Biochemist: How does a small protein cover exposed hydrophobic side chains while also satisfying the charges and backbone groups around them? That is the problem at this site on eukaryotic translation initiation factor 4E, from a viral metagenome.

The target sequence: MYRHMTDMDAMSIPLPKNKLNGKWKLYYHLPQNTKWDLSSYMVILGDIGYAEQVIVLNEKMNENIVKNCMLFLMRDGITPMWEDPKNRSGGCFSYKVVNKSVGEVWKNLFYLACGETLAANRANHKYINGITVSPKKNFCIVKIWLDTTEFQDPNFIVDVPNLPKQGCLFKKHEPEF

The starting 63-residue minibinder: KRMTRKEVQKMILELFIDEFKKTKGFSKKEKREIAKYYLKKLEKSLDDEILEELKKAYEKLID

A model of the two together, with the target as the first chain:
């Protein structure tokens, strides 16, 4: 039975040939939805495992979704909730991003996360759980989620155009007492 | 400007219809396998009404 590859061969439109090191899932959360349980996070595409799939989502998705919805790109198996055990023990780098730049910032972060090059030290990319964008009235909040609080210096993340390290805050997910 | 669930799902629909057009020149058998893959992959992303619309669009493009 050598037909085990049928899905991959048939799934070459437009040619998922460049396998990612891991799989990702892209969710949205509507800004008017006041619920925050798992069922309130809607899926754009799950099981994202090929660079070609990332390109489709990044280059052809309507820019308005980035500015008008919350988006969550998470490693497969990690829910887009800070309460998830894999997120709860960690935190996030939090950035204010101007509305005119957020589309490009999101695209770059999406490519860097899926390409395993978002951490300045490549060995540390394993600590990154996901990236998020949330629209606010006059700007967007962009976050990079980690599974640990060990690394709180913004230099942990590579330089990204229009994502300034000045003003970046690290926020722990677990409340401090 | 607020987006609705239907507006987001219509965006997803249009995206994957447009990407399916890149199968121009593939055999009908290849197009059917690719269509089956994406219909399965998107079944958790699209309400049944919109998933059926995608299926009909793919059938038309295979023809």
């Amino acid at each position: 039975m050598y037909r085990h590859m049928t899905d991959m061969d048939a799934m070459s439109i437009p040619l998922p040939k460049n396998k990612l090191n891991g799989k990702w899932k892209l969710y949205y959360h509507l800004p008017q939805n006041t619920k925050w349980d798992l069922s309130s996070y809607m899926v754009i595409l799950g099981d994202i495992g090929y660079a070609e799939q990332v390109i489709v989502l990044n280059e052809k998705m309507n820019e308005n979704i980035v500015k008008n919805c919350m988006l969550f790109l998470m490693r497969d198996g990690i829910t887009p909730m800070w309460e998830d055990p894999k997120n709860r023990s960690g935190g996030c780098f939090s950035y204010k991003v101007v509305n005119k730049s957020v589309g490009e910032v999101w695209k770059n972060l999406f490519y860097l996360a899926c390409g395993e090059t978002l951490a300045a030290n490549r060995a540390n990319h394993k600590y990154i759980n996901g990236i998020t964008v949330s629209p606010k009235k006059n700007f967007c909040i962009v976050k990079i989620w980690l599974d640990t609080t060990e690394f709180q210096d913004p230099n942990f993340i590579v330089d990204v155009p229009n994502l300034p390290k000045q003003g970046c805050l690290f926020k722990k997910h677990e409340p401090e007492f | 400007k607020r987006m609705t669930r239907k507006e987001v799902q219509k965006m997803i629909l249009e995206l994957f219809i447009d990407e399916f057009k890149k199968t121009k020149g593939f055999s009908k058998k290849e197009k059917r396998e690719i269509a089956k893959y994406y219909l399965k992959k998107l079944e958790k992303s699209l309400d049944d009404e919109i998933l059926e619309e995608l299926k009909k669009a793919y059938e038309k493009l295979i023809d």

Structural biologist: The binder lays two helices across the target's helices, strands and loops. Every structure and binding outcome here is computed rather than measured.

Biochemist: Does the binder mutation R5->Q enhance affinity over the start?

Structural biologist: Yes, predicted affinity rises, making this the incumbent. Both side chains lie against target M42 from the first helix, so the contacts don't explain the gain. Perhaps a neutral residue suits this rather hydrophobic patch better.

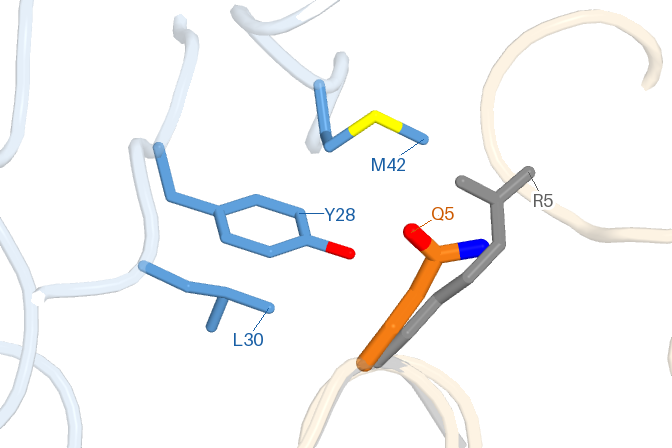
R5->Q beside target Y28, L30 and M42, with the old side chain gray, the new one orange and target residues blue. In every panel, a dashed line is a polar contact in that particular model; the text counts only contacts that most of the models share.

Biochemist: How would you characterise the effect of I12->V?

Structural biologist: Neutral in the prediction, so I12 stays. This first-helix isoleucine rests on target I44, which the shorter valine hardly reaches. Small packing gains and losses elsewhere may balance out.

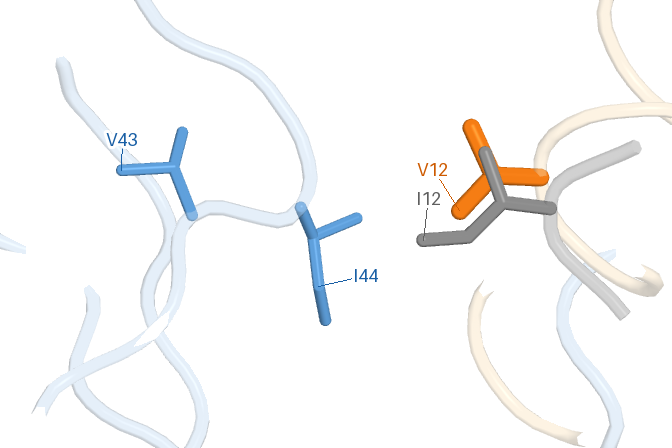
I12->V beside target V43 and I44.

Biochemist: Would I34->L tighten or loosen the grip?

Structural biologist: Likely neither, as modelled, and the incumbent stands. Either isomer reaches from the second helix to target P14, offering similar hydrophobic surface.

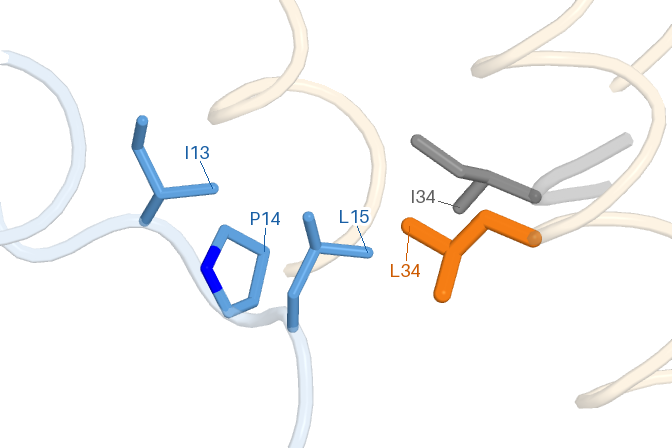
I34->L beside target I13, P14 and L15.

Biochemist: Is Q5->F + E33->K + S45->D expected to enhance or reduce affinity?

Structural biologist: Expected to reduce it sharply, so it is dropped. No reliable bound arrangement emerges. In the incumbent, Q5 touches target M42, E33 has no steady partner, and S45 on the second helix hydrogen-bonds to the backbone of target I44. A charged aspartate might fit poorly against that strand, but any of the mutations could be responsible.

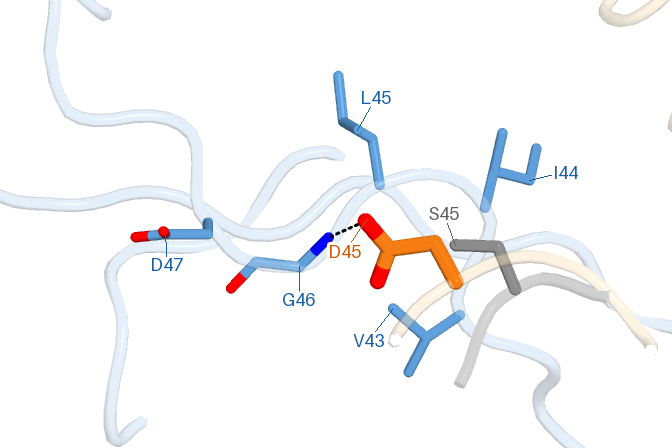
S45->D beside target V43 through D47.

Biochemist: Does K44->E weaken the interaction?

Structural biologist: No, the modelled interaction tightens, and E44 joins the incumbent. Lysine at this second-helix position only grazes target V43. Glutamate settles against it and forms a salt bridge with target K25. Offering that lysine an opposite charge plausibly explains the gain.

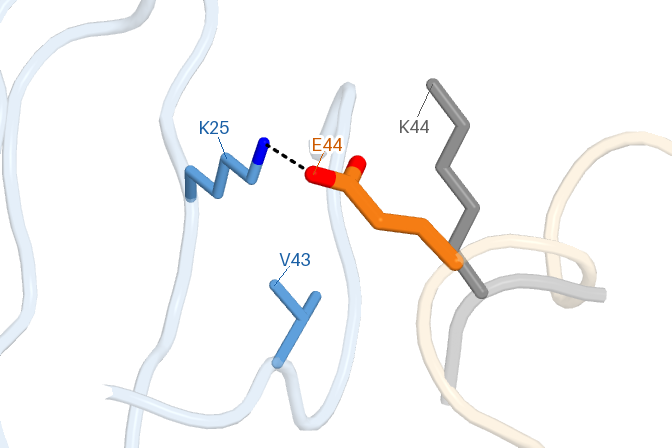
K44->E beside target K25 and V43.

Biochemist: I only have budget for variants that improve binding. Does L13->F qualify?

Structural biologist: It doesn't; predicted binding goes down, and L13 stays. Neither side chain at this first-helix position steadily touches the target. Binder I34 loses its contact with target M11, but the cause of the decline is unclear.

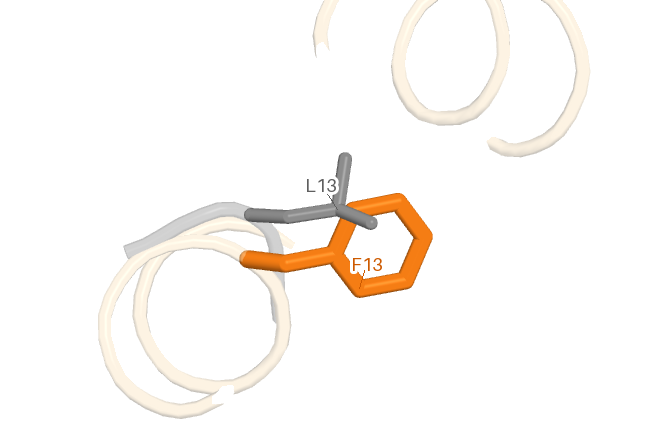
L13->F, with no target residue close enough to draw.

Biochemist: Does the L15->M variant show higher affinity than the incumbent?

Structural biologist: No, computed affinity is comparable, so it isn't adopted at this step. From the first helix, leucine contacts target V56 and K60, while methionine contacts target L57 and K60. That looks like an even trade along one target helix.

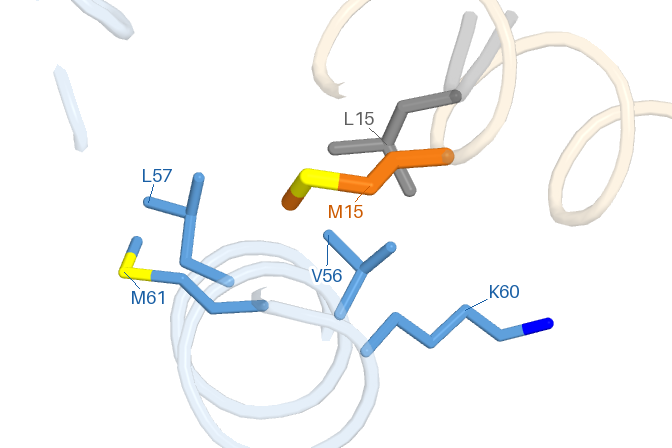
L15->M beside target V56, L57, K60 and M61.

Biochemist: What is the effect of Q5->R + E33->K + S45->N?

Structural biologist: Very unfavourable: predicted binding suffers badly, and the incumbent holds. R5 lies against target M42, and K33 loses the glutamate's faint touch on target M8. N45 keeps the backbone hydrogen bond to target I44 and leans on target V43, while binder E44 loses both V43 and its salt bridge to target K25. Asparagine may crowd its neighbour, though this step also undoes the helpful R5->Q.

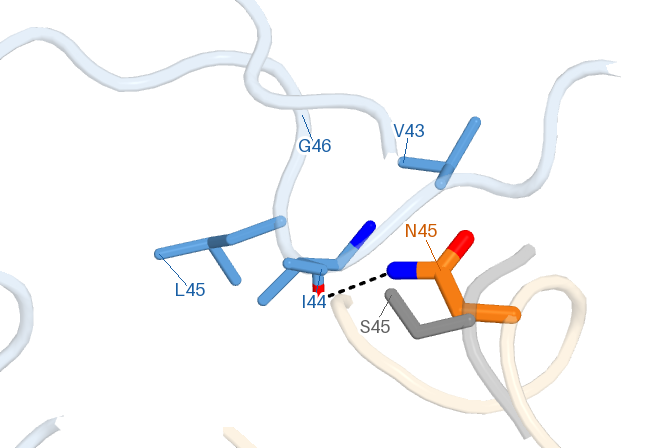
S45->N beside target V43, I44, L45 and G46.

Biochemist: Would E19->Q make the grip tighter or looser?

Structural biologist: Probably neither, by the prediction, so E19 remains. Both side chains rest on target V56 from the first helix, and their similar shape may matter more here than charge.

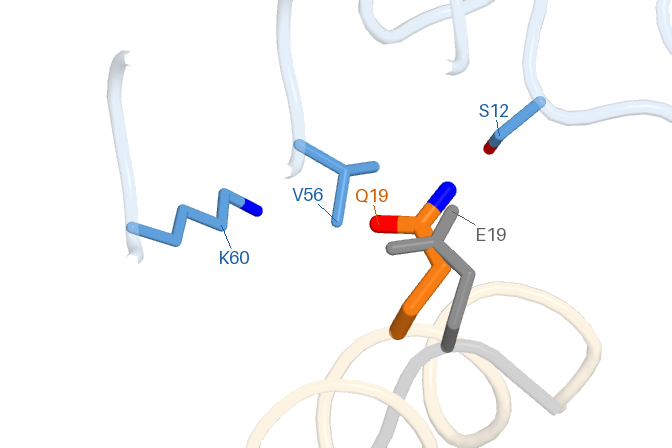
E19->Q beside target S12, V56 and K60.

Biochemist: Should I expect R2->N to raise or lower affinity?

Structural biologist: It is expected to do neither, and R2 is kept. Arginine in the binder's opening loop lies along target Q32, whereas asparagine only brushes it, suggesting that this contact contributes little.

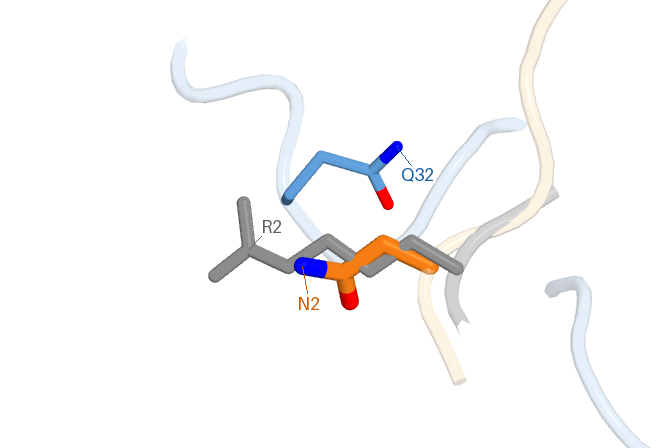
R2->N beside target Q32.

Biochemist: Does L15->M + F16->W + I34->V weaken the interaction?

Structural biologist: No, it is predicted to tighten, and all three enter the incumbent. M15 keeps the leucine's contacts with target V56 and K60 and adds target M61. Next to it, phenylalanine touches target L45, but the larger tryptophan spans target L45 and V56, linking strand and helix. V34 exchanges target M11 for target P14 and L15, and binder D18 gains a salt bridge to target K60. Fuller hydrophobic coverage is a reasonable explanation. L15->M alone is neutral, so the gain seems to need one or both of its companions.

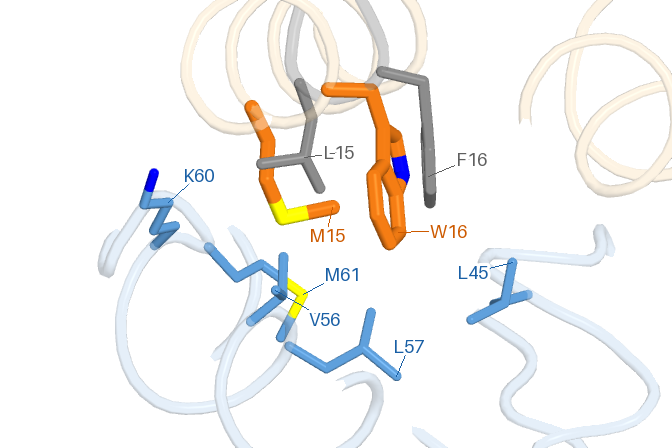
L15->M + F16->W beside target L45, V56, L57, K60 and M61.

Biochemist: On my budget for improved binders, does M3->F + E19->R + L42->Y qualify?

Structural biologist: It doesn't; computed binding falls steeply, so the incumbent stays. In the opening loop, F3 retains the backbone hydrogen bond to target Q32 but loses methionine's contact with target I65. R19 still touches target V56 but gives up the incumbent's salt bridge to target K60. Y42, on the second helix, meets target L45 more fully than leucine does. Lost packing and a positive charge near a lysine could both hurt, but neither is isolated.

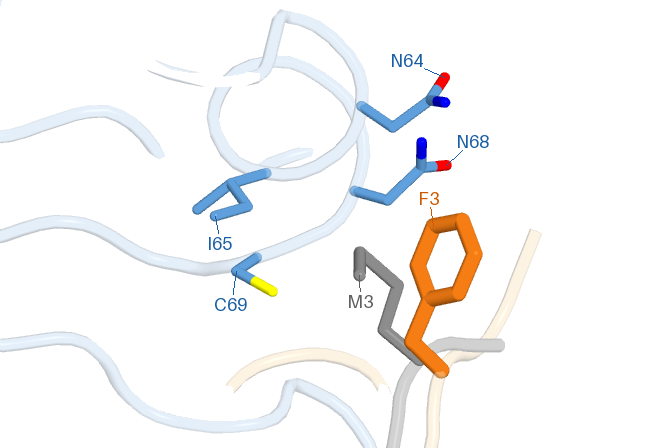
M3->F beside target N64, I65, N68 and C69.

Biochemist: Does W16->Y + F26->K + S45->N show enhanced affinity?

Structural biologist: No, predicted affinity is greatly diminished, and none is kept. Y16 loses target V56 and only skims target L45. The binder's loop residue F26 covers target R3, I13 and P14, of which lysine retains just I13. N45 trades the backbone hydrogen bond for contact with target V43, and binder E44 again loses target K25 and V43. That repetition casts suspicion on asparagine, although reduced aromatic packing could matter as much.

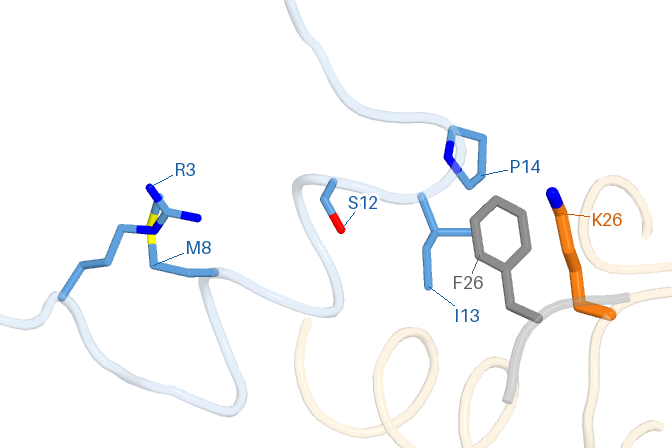
F26->K beside target R3, M8, S12, I13 and P14.

Biochemist: Characterise the effect of K1->T + Q5->L + W16->I.

Structural biologist: Strongly unfavourable for modelled binding, so it is set aside. The binder can't be placed with confidence, leaving the new contacts unknown. In the incumbent, K1 scarcely reaches target N68, Q5 meets target M42, and W16 bridges target L45 and V56. Isoleucine may be too small for that span, but this is only an inference.

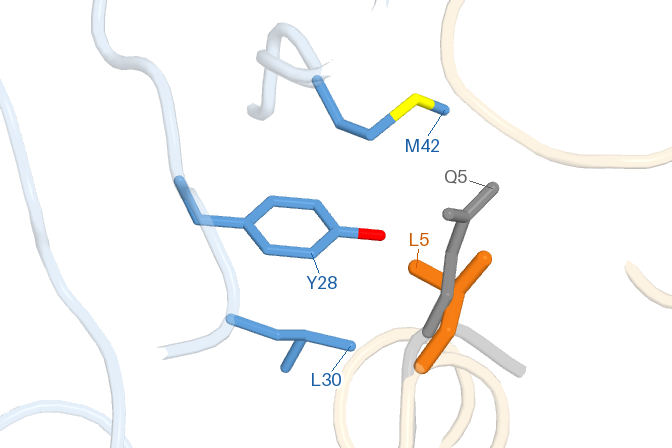
Q5->L beside target Y28, L30 and M42.

Biochemist: Would E30->Q tighten or loosen the hold on the target?

Structural biologist: Likely neither, as computed, and E30 stays. Glutamine gives up a salt bridge from the second helix to target R3 and finds no steady replacement. Water may compete well for those charges, making the pair worth little.

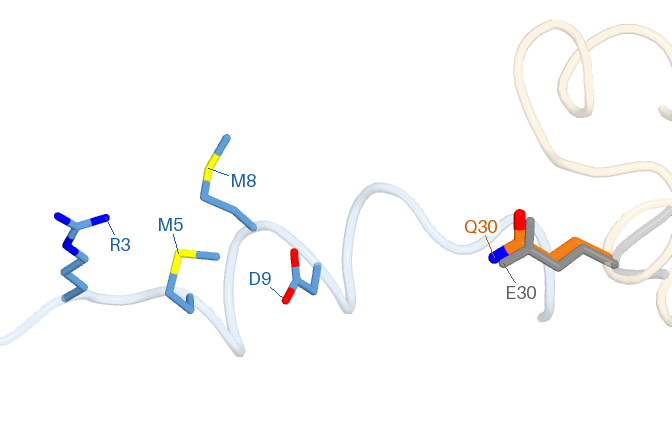
E30->Q beside target R3, M5, M8 and D9.

Biochemist: Is K41->A expected to enhance or reduce affinity?

Structural biologist: Expected to do neither, so the incumbent is unchanged. K41 on the second helix lies against target L45, hydrogen-bonds to the backbone of target G46 and D47, and pairs with the charge of D47. Alanine keeps only a glancing contact with L45. The contacts don't explain this tolerance, though the cost of desolvating and immobilising lysine might cancel its benefits.

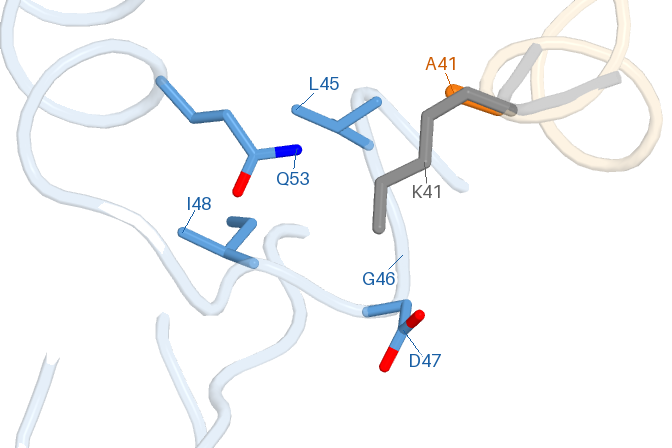
K41->A beside target L45, G46, D47, I48 and Q53.

Biochemist: Which design is best overall?

Structural biologist: The one carrying R5->Q + L15->M + F16->W + I34->V + K44->E. It is predicted to bind far better than the start, with a confidently modelled interface.

Its sequence: KRMTQKEVQKMILEMWIDEFKKTKGFSKKEKREVAKYYLKKLEESLDDEILEELKKAYEKLID

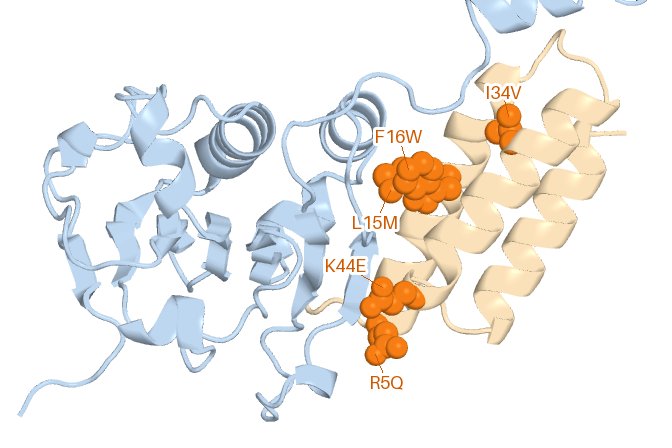
The final complex, with the target pale blue, the binder pale orange and side chains that differ from the start as orange spheres.

Biochemist: So what does this target want from a binder?

Structural biologist: The predictions favor broad hydrophobic coverage. Binder M3, V8 and M11 gather around target I65, M15 lies along the target helix bearing V56 and K60, and a large aromatic at binder position 16 spans target L45 and V56. Binder F26 and V34 cover the target loop around P14. Among polar positions, single mutations support glutamine over arginine at binder position 5, and glutamate at 44, facing target K25. A small serine at 45, bonded to the target backbone, also appears preferred.

They disfavor phenylalanine at binder position 13. They also disfavor combinations that replace S45 with aspartate or asparagine, shrink W16 to tyrosine or isoleucine, or put arginine near target K60, though individual blame remains uncertain. Salt bridges are unequal: binder E30 and K41 can each lose theirs with little predicted change.